Antibody mutations against a Lachnospiraceae thioesterase

Target, a thioesterase from a Lachnospiraceae bacterium: MRKFWQRKKYSMEEGIKGRAESIVTPDKTAISMKSGNLPVYATPAVVALMEQASYESVAPYLEDGEATVGVSMEVKHIAATHENRKVWAESTLTAVDGRRLLFEVIAYDEDKCIAKGSHERVVINIEKFMGK

Starting antibody Fv, numbered sequentially along each chain: VH: EVQLQESGPSLVKPSQTLSLTCSVTGDSVTRHYWSWIRKFPGNKLEYMGYIDDSGNTNYHPSLKSRISITRDTSKNQYYLQLNSVTTEDTATYYCARQGGTYWGQGTSVTVSS VL: DIVLTQSPATLSVTPGDSVSLSCRASQSIINAIHWYQQKSHESPRLLIKYADTLVSGIPSRFSGSGSGTDFTLSINSVETEDFGMYFCQQTYDFPFTFGGGTKLEIK

A model of the two together, with the target as the first chain:
């Protein structure tokens, strides 16, 4: 049995950072997403952006056939953002415990911090998770 | 080309009200958040508060009983009013757009009898 | 209020030296920190935003690093125009407090 050609995958470690950017288009407002009555950036849309930053940041470190799934999101959405303004979310991987990944997450618009929190994801085997 | 300029008195007597104006050009006071920040003798900076793009305000808790930030959108100006001043309010006062990029030149205010 | 502790209070250097200025937060602020330079009789000048993003027009000898509670402003090969005060500011929670500053002065 020969192991000389086996390659190690990049290790996942604390400190991995992610970023995702967006613009507050009409489809991402609270009124459009049915999370409120105002044409401001919806809280669910902020959460989705934070998830995007998080899951994309660790994707290069996964094995073939793996993905991550979101388990929890704790977020305070502390300021409103009007339509046509730029927004972005940033994540930092703060703990790795087996397959469990914990992130700190924050979101900004051009003027201020608009949301902050923590996010947990779990590494899964896609085939097993989907019930193959 | 965004510019901010503070104006107002350089000397105020204790117990009086300090009133300052920030004149904004190149941007609208109805866009972004607009702040007042002061620098004490000894180089300590204090974030006093802001007025947001909708005209709502937030004030430093230690100042909340005596500070007011308002705006006049037709003049593209926003204002600081600080009531019941003492000598400890002597500072250089800055207006600034939130985000840190644009500051006024600062205006020195002395509170003295 | 989130307290930012800057150290050292004063840093004396010769032009050409490389230096690091520290800012420590009393709680995690993730990356919600800005760095400013202020020279005598001038307004603060934004150098670094969000811990590590160099502001357009600021020389590349300036850089920022850190996350959570510990942040650093680095100046590679200090130039004579770099002397003055340096402040950090957190933008995580209101009030958006400043550090006490570091004075960078010529030896």
């Amino acid at each position: 049995m020969r192991k000389f050609w086996q390659r190690k995958k990049y290790s996942m470690e604390e400190g991995i950072k992610g970023r995702a950017e967006s613009i507050v288009t009409p489809d991402k407002t609270a009124i459009s997403m049915k999370s409120g009555n105002l044409p401001v950036y919806a809280t669910p849309a902020v959460v989705a952006l934070m998830e995007q930053a998080s899951y994309e940041s660790v994707a290069p470190y996964l094995e073939d056939g793996e993905a991550t799934v979101g388990v929890s999101m704790e977020v305070k959405h502390i300021a409103a953002t009007h339509e046509n303004r730029k927004v972005w979310a940033e994540s930092t991987l703060t703990a790795v415990d087996g397959r469990r990944l914990l992130f700190e997450v924050i979101a900004y618009d051009e003027d201020k911090c608009i949301a902050k929190g923590s996010h947990e994801r779990v590494v899964i085997n896609i085939e097993k998770f989907m019930g193959k | 080309e965004v510019q901010l300029q503070e104006s107002g008195p350089s000397l105020v007597k204790p117990s009086q009200t300090l009133s300052l104006t920030c004149s904004v050009t190149g941007d609208s006071v109805t866009r972004h958040y607009w702040s007042w920040i002061r620098k004490f003798p000894g180089n300590k900076l204090e974030y006093m508060g802001y007025i947001d793009d909708s005209g709502n305000t937030n004030y430093h808790p230690s100042l909340k009983s005596r500070i007011s930030i308002t705006r006049d959108t037709s003049k593209n100006q926003y204002y600081l009013q600080l009531n019941s001043v003492t000598t400890e309010d002597t500072a250089t006062y800055y207006c600034a757009r939130q985000g840190g990029t644009y500051w006024g030149q600062g205006t020195s205010v002395t509170v003295s009898s | 209020d989130i307290v930012l502790t800057q150290s050292p209070a004063t840093l004396s250097v010769t032009p050409g030296d490389s230096v690091s200025l520290s800012c420590r937060a009393s709680q995690s602020i993730i990356n919600a920190i800005h760095w400013y330079q202020q020279k005598s009789h001038e307004s603060p000048r934004l150098l670094i935003k969000y811990a590590d993003t160099l502001v357009s027009g600021i020389p590349s000898r300036f850089s920022g690093s850190g996350s959570g509670t510990d942040f650093t402003l680095s100046i590679n090969s200090v130039e004579t125009e770099d002397f003055g005060m340096y402040f950090c500011q957190q933008t995580y929670d209101f009030p958006f407090t400043f550090g006490g500053g570091t004075k960078l002065e010529i030896k």

All structures and outcomes here are computed predictions, and none comes from a binding experiment.

Round 1. What does light-chain p.Ala32Met/p.Tyr50Ser do, given that both original residues rest against target Tyr108 and Tyr50 also meets target Trp88? Result: The variant underperforms the starting design badly in silico, and no reliable complex emerges. Methionine may crowd a tight space, or serine may give up needed aromatic contact.

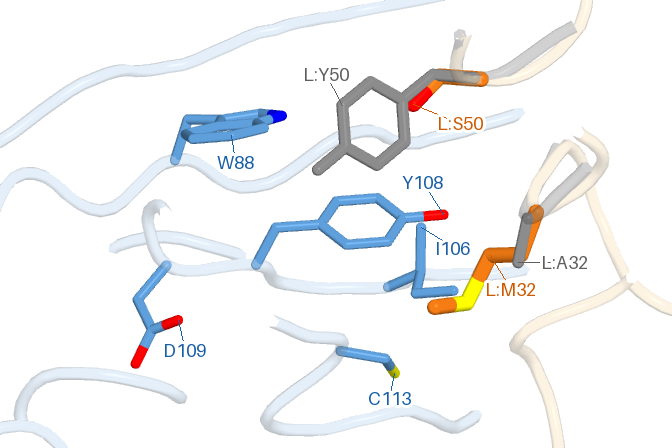
Light-chain p.Ala32Met/p.Tyr50Ser overlaid on the parent's pose near target Trp88 and Tyr108, with old side chains gray, new ones orange and target residues blue. Here and below, any dashes link polar atoms that lie close in one sampled model; the description keeps to bonds found in a majority of the models.

Round 2. Light-chain Asp52 grazes target Lys17, while Tyr92 lies against target Ile106 and Lys116 and makes a backbone hydrogen bond to the latter. How does p.Asp52Trp/p.Tyr92Trp fare? Result: In silico it falls far below the parent, with its placement uncertain. Either bulky indole could be hard to accommodate.

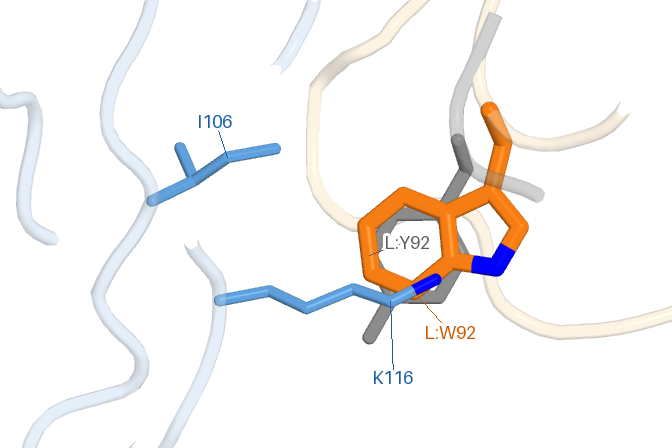
Light-chain p.Tyr92Trp beside target Ile106 and Lys116.

Round 3. Heavy-chain Asp53, in CDR-H2, forms a salt bridge with target Arg85. What follows from p.Asp53Leu? Result: This mutation alone underperforms severely in silico and leaves no dependable pose. Leucine can neither pair with a charge nor hydrogen-bond through its side chain, a likely handicap at this polar patch.

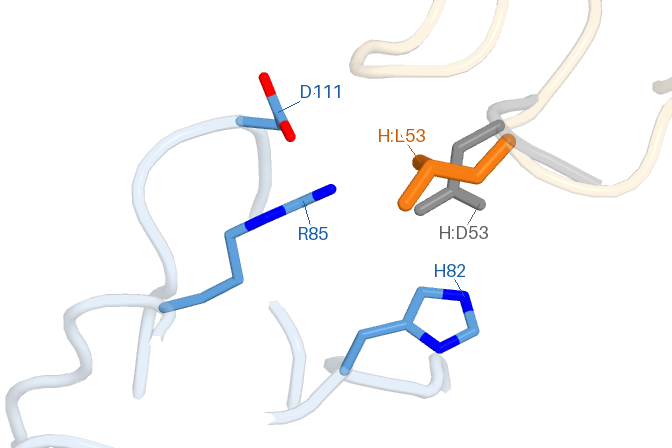
Heavy-chain p.Asp53Leu overlaid on the parent's pose near target His82 and Arg85.

Round 4. Heavy-chain Gln98, in CDR-H3, only brushes target Asp111. What is the effect of p.Gln98Arg? Result: The parent outperforms it by a wide margin in silico, and the variant cannot be placed reliably. Despite the nearby acid, a long cation may fit poorly so close to target Lys112.

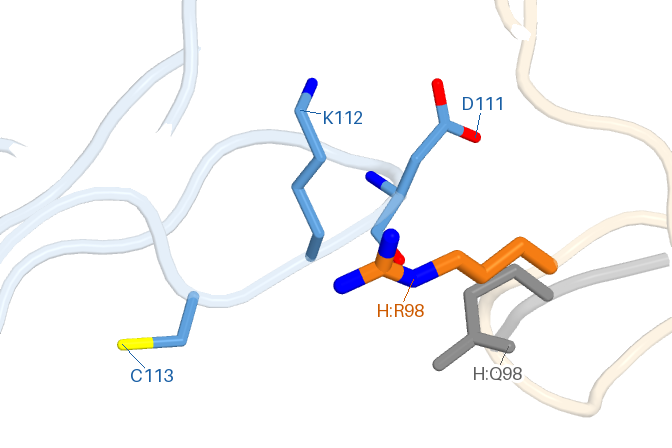
Heavy-chain p.Gln98Arg near target Asp111 and Lys112.

Round 5. How does heavy-chain p.Tyr33Phe/p.Asp53Glu compare, where Tyr33 leans on target Lys112 and Asp53 pairs with target Arg85? Result: It underperforms heavily in silico, yielding no trustworthy complex. Glutamate keeps the charge but may reach too far, although the loss of the tyrosine hydroxyl could also be responsible.

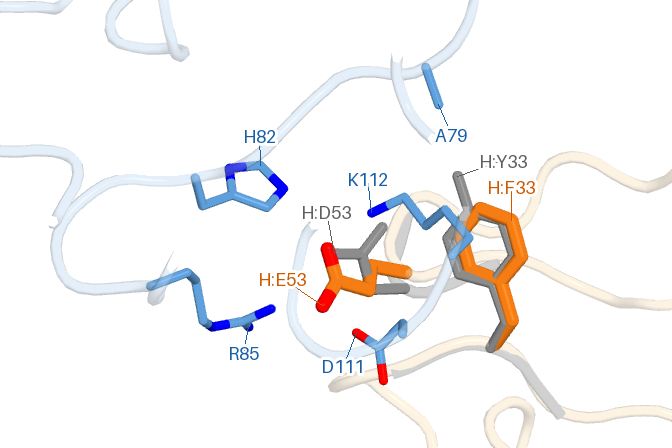
Heavy-chain p.Tyr33Phe/p.Asp53Glu overlaid on the parent's pose near target Arg85 and Lys112.

Round 6. Heavy-chain Tyr33 contacts target Lys112, and light-chain Tyr50 contacts target Trp88 and Tyr108. What happens with heavy-chain p.Tyr33Thr/light-chain p.Tyr50His? Result: The variant is about level with the parent in silico and is not adopted. Thr33 makes a backbone hydrogen bond to target Asp111 instead, and His50 retains both aromatic neighbours, suggesting that another polar ring can serve there.

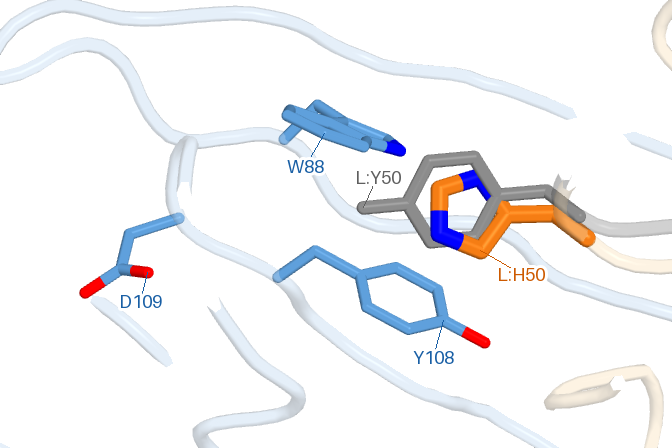
Light-chain p.Tyr50His beside target Trp88 and Tyr108.

Round 7. Heavy-chain Val29 has no lasting target contact, whereas light-chain Ile30, in CDR-L1, sits against target Glu104 and Ile106. What comes of heavy-chain p.Val29Ile/light-chain p.Ile30Met? Result: The pair outperforms the parent in silico and is carried forward. Ile29 still has no steady partner, but Met30 adds target Ser91 and Val105, and light-chain Ser67 gains a hydrogen bond to target Lys17. Flexible methionine plausibly covers these strands better, though it is not tested alone.

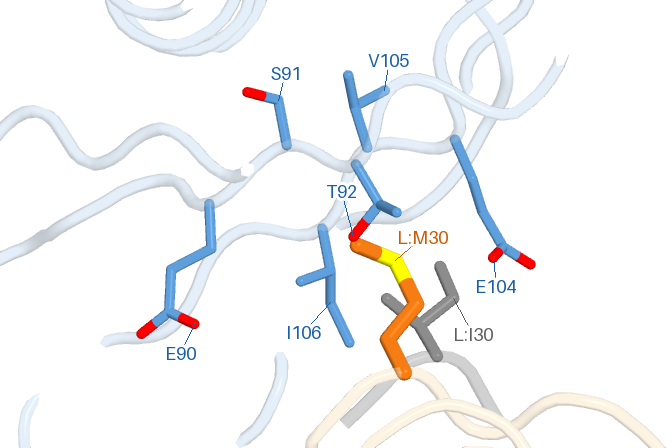
Light-chain p.Ile30Met among target Ser91, Glu104, Val105 and Ile106.

Round 8. Light-chain Asn31 hydrogen-bonds to target Glu90 and Tyr108. What does p.Asn31Thr change? Result: It outperforms in silico and becomes the parent. Thr31 keeps both bonds, while new ones join light-chain Tyr50 to the backbone of target Asp109 and Lys112, and the backbones of heavy-chain Gly99 and target Asp111. The compact, branched side chain may let the antibody settle closer.

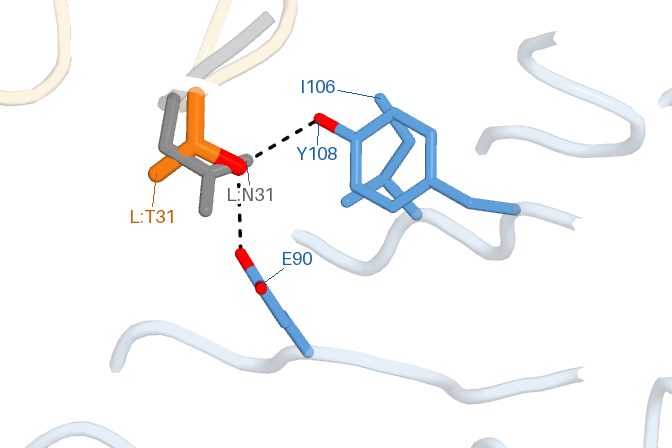
Light-chain p.Asn31Thr beside target Glu90 and Tyr108.

Round 9. With light-chain Thr31 now bonding to target Glu90 and Tyr108, how does p.Thr31Ser perform? Result: Serine underperforms threonine in silico, so Thr31 stays. Both hydrogen bonds survive, which suggests that threonine's methyl group supplies packing or steadies the hydroxyl.

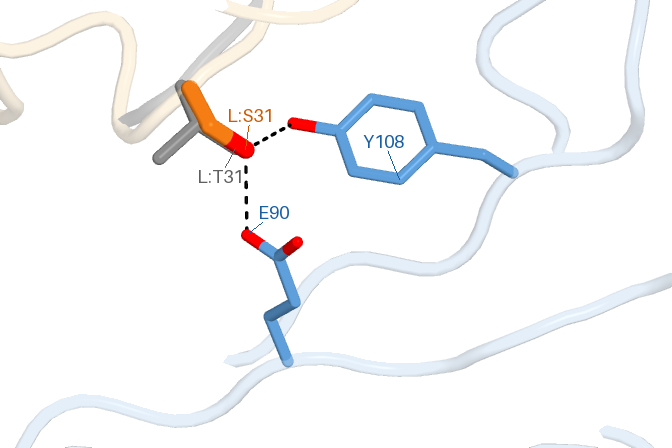
Light-chain p.Thr31Ser beside target Glu90 and Tyr108.

Round 10. Heavy-chain His32 hydrogen-bonds to target Asp111, and light-chain Tyr92 engages target Ile106 and Lys116. Where does heavy-chain p.His32Lys/light-chain p.Tyr92Trp stand? Result: It underperforms greatly in silico, without a credible pose. Trp92 also appears in round 2, casting suspicion on its bulk, but both times a second mutation could be the cause.

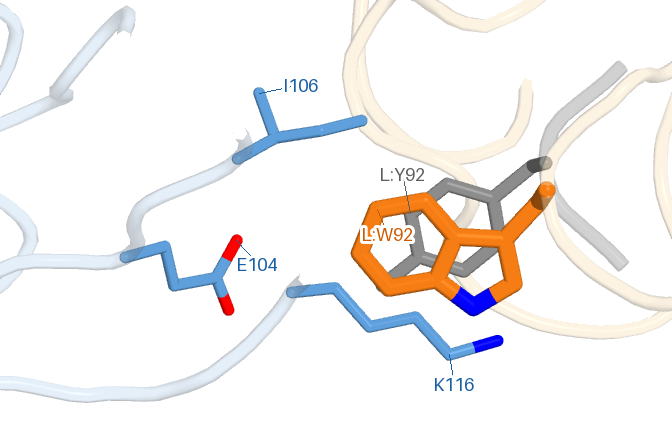
Light-chain p.Tyr92Trp near target Glu104, Ile106 and Lys116.

Round 11. Heavy-chain Arg31 makes a backbone hydrogen bond to target Arg85, with the two positive charges close together, and light-chain Thr91 skims target Cys113. What about heavy-chain p.Arg31Asn/light-chain p.Thr91Phe? Result: In silico this outperforms the parent and replaces it. Asn31 only grazes Arg85, while Phe91 nestles against target Tyr108, Lys112 and Cys113. Light-chain Tyr50 trades its bond to the target backbone at Lys112 for one at Glu110. Reduced repulsion, fuller packing or both could explain the gain.

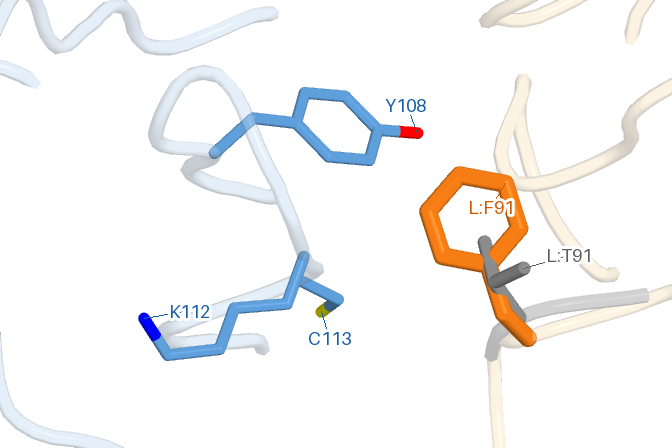
Light-chain p.Thr91Phe among target Tyr108, Lys112 and Cys113.

Round 12. Light-chain Ser28 hydrogen-bonds to target Glu104, while Tyr50 contacts target Trp88 and Tyr108 and bonds to the backbone of target Asp109 and Glu110. How does p.Ser28Asn/p.Tyr50Leu do? Result: It underperforms sharply in silico, even though heavy-chain Arg97 gains a salt bridge to target Asp111. Asn28 keeps its bond and Leu50 keeps both aromatic neighbours, but the bonds to the target backbone vanish. Losing the polar ring is the likelier cause.

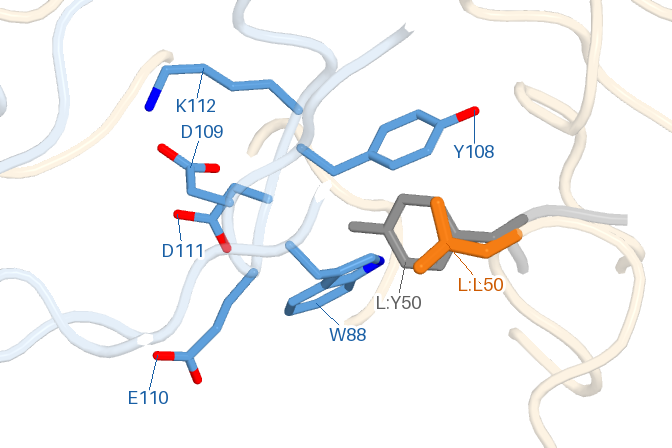
Light-chain p.Tyr50Leu near target Trp88, Tyr108, Asp109 and Glu110.

Round 13. Heavy-chain Gln98 lightly touches target Asp111 and Lys112, and light-chain Met30 spans target Ser91 and Glu104 through Ile106. What does heavy-chain p.Gln98Lys/light-chain p.Met30Phe bring? Result: The parent far outperforms it in silico. Lys98 remains peripheral, Phe30 loses Ser91, and light-chain Ser28 loses its bond to Glu104, though light-chain Tyr50 gains one to the Asp111 backbone. The rigid ring may shift CDR-L1, and lysine may share arginine's apparent difficulty in round 4.

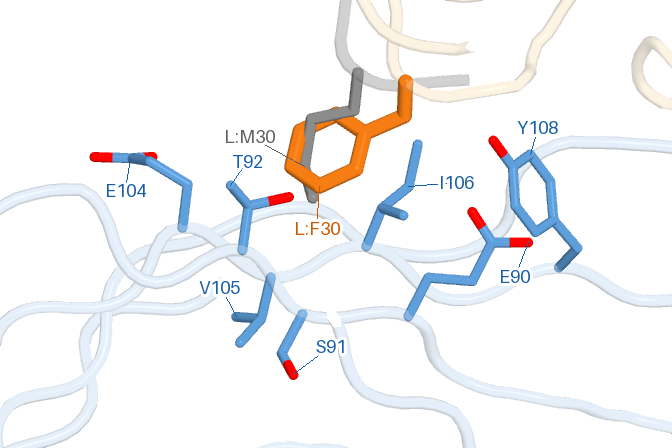
Light-chain p.Met30Phe near target Ser91, Glu104, Val105 and Ile106.

Round 14. Heavy-chain Tyr33 lies against target Ala79 and Lys112, and Gly99 shares a backbone hydrogen bond with target Asp111. What is the outcome of p.Tyr33Glu/p.Gly99Lys? Result: The variant underperforms in silico. Glu33 scarcely reaches Lys112, Lys99 has no steady contact, and heavy-chain His32 and Asp53 lose their bonds to target Asp111 and His82, respectively. The new charges appear to disturb the local fit without forming salt bridges.

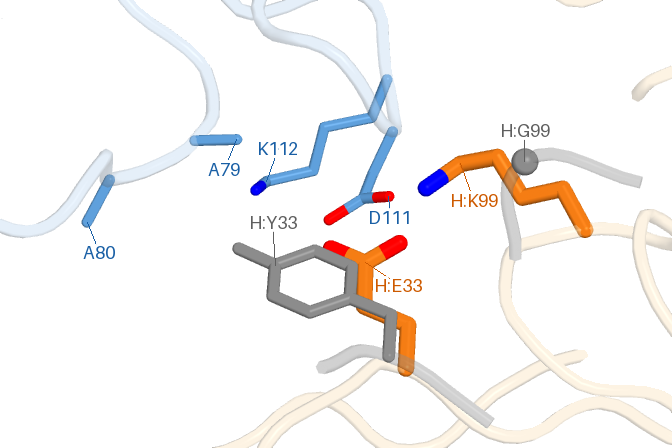
Heavy-chain p.Tyr33Glu/p.Gly99Lys near target Ala79, Asp111 and Lys112.

Round 15. Heavy-chain Gln98 brushes target Asp111 and Lys112, while light-chain Thr53 has no persistent partner. How does heavy-chain p.Gln98Ile/light-chain p.Thr53Glu compare? Result: It roughly matches the parent in silico, and the parent is retained. Ile98 rests against Asp111, and Glu53 finds no lasting contact. Position 98 seems to tolerate an uncharged replacement.

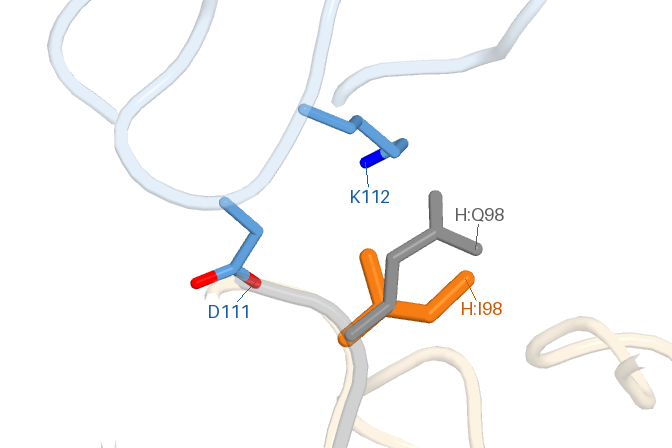
Heavy-chain p.Gln98Ile beside target Asp111 and Lys112.

Round 16. Heavy-chain His32 bonds to target Asp111, and light-chain Ala32 sits against target Tyr108, making a backbone hydrogen bond to it. What happens with heavy-chain p.His32Asn/light-chain p.Ala32Lys? Result: In silico it underperforms by a long way, and no pose is dependable. Lysine may overfill alanine's space, as methionine may in round 1, but losing the histidine could matter too.

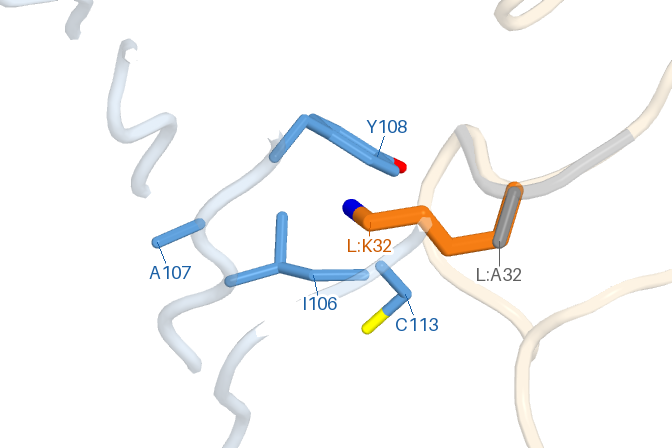
Light-chain p.Ala32Lys overlaid on the parent's pose near target Ile106, Tyr108 and Cys113.

The best design comes from round 11. It carries heavy-chain p.Val29Ile/p.Arg31Asn and light-chain p.Ile30Met/p.Asn31Thr/p.Thr91Phe, far outperforms the starting design in silico, and has a confidently predicted interface.

Final sequence: VH: EVQLQESGPSLVKPSQTLSLTCSVTGDSITNHYWSWIRKFPGNKLEYMGYIDDSGNTNYHPSLKSRISITRDTSKNQYYLQLNSVTTEDTATYYCARQGGTYWGQGTSVTVSS VL: DIVLTQSPATLSVTPGDSVSLSCRASQSIMTAIHWYQQKSHESPRLLIKYADTLVSGIPSRFSGSGSGTDFTLSINSVETEDFGMYFCQQFYDFPFTFGGGTKLEIK

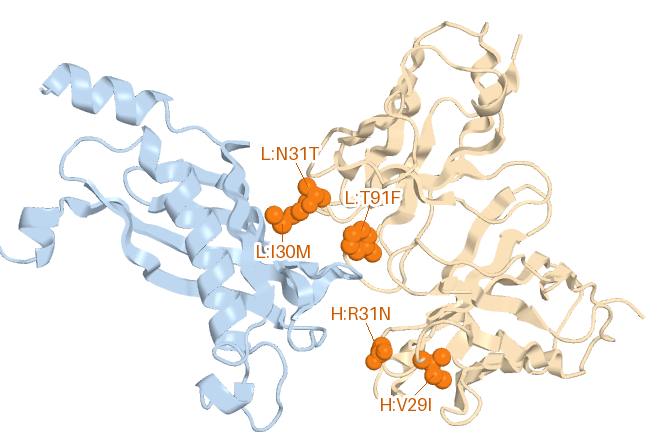
The whole final complex, with the target pale blue, the binder pale orange and side chains that differ from the start as orange spheres.

What does this target want from a binder? The predictions favor close coverage of the strands around target Ile106 and Tyr108. On the light chain, that means flexible methionine at 30, threonine at 31 for target Glu90 and Tyr108, small alanine at 32, a polar ring at 50 and phenylalanine at 91. Light-chain Tyr92 and Asp93 hold target Lys116, while Ser28 and Ser67 bond to target Glu104 and Lys17.

On the heavy chain, the predictions favor His32 and Gly99 for hydrogen bonding to target Asp111, Tyr33 against target Ala79 and Lys112, aspartate at 53 for target His82, and an uncharged residue at 31 near target Arg85.

They argue against leucine at heavy-chain 53, a positive charge at heavy-chain 98 and serine in place of light-chain Thr31. Long side chains at light-chain 32, serine or leucine at light-chain 50 and tryptophan at light-chain 92 also look unfavorable, though that evidence, like the support for Met30, Phe91 and heavy-chain Asn31, comes only from paired mutations.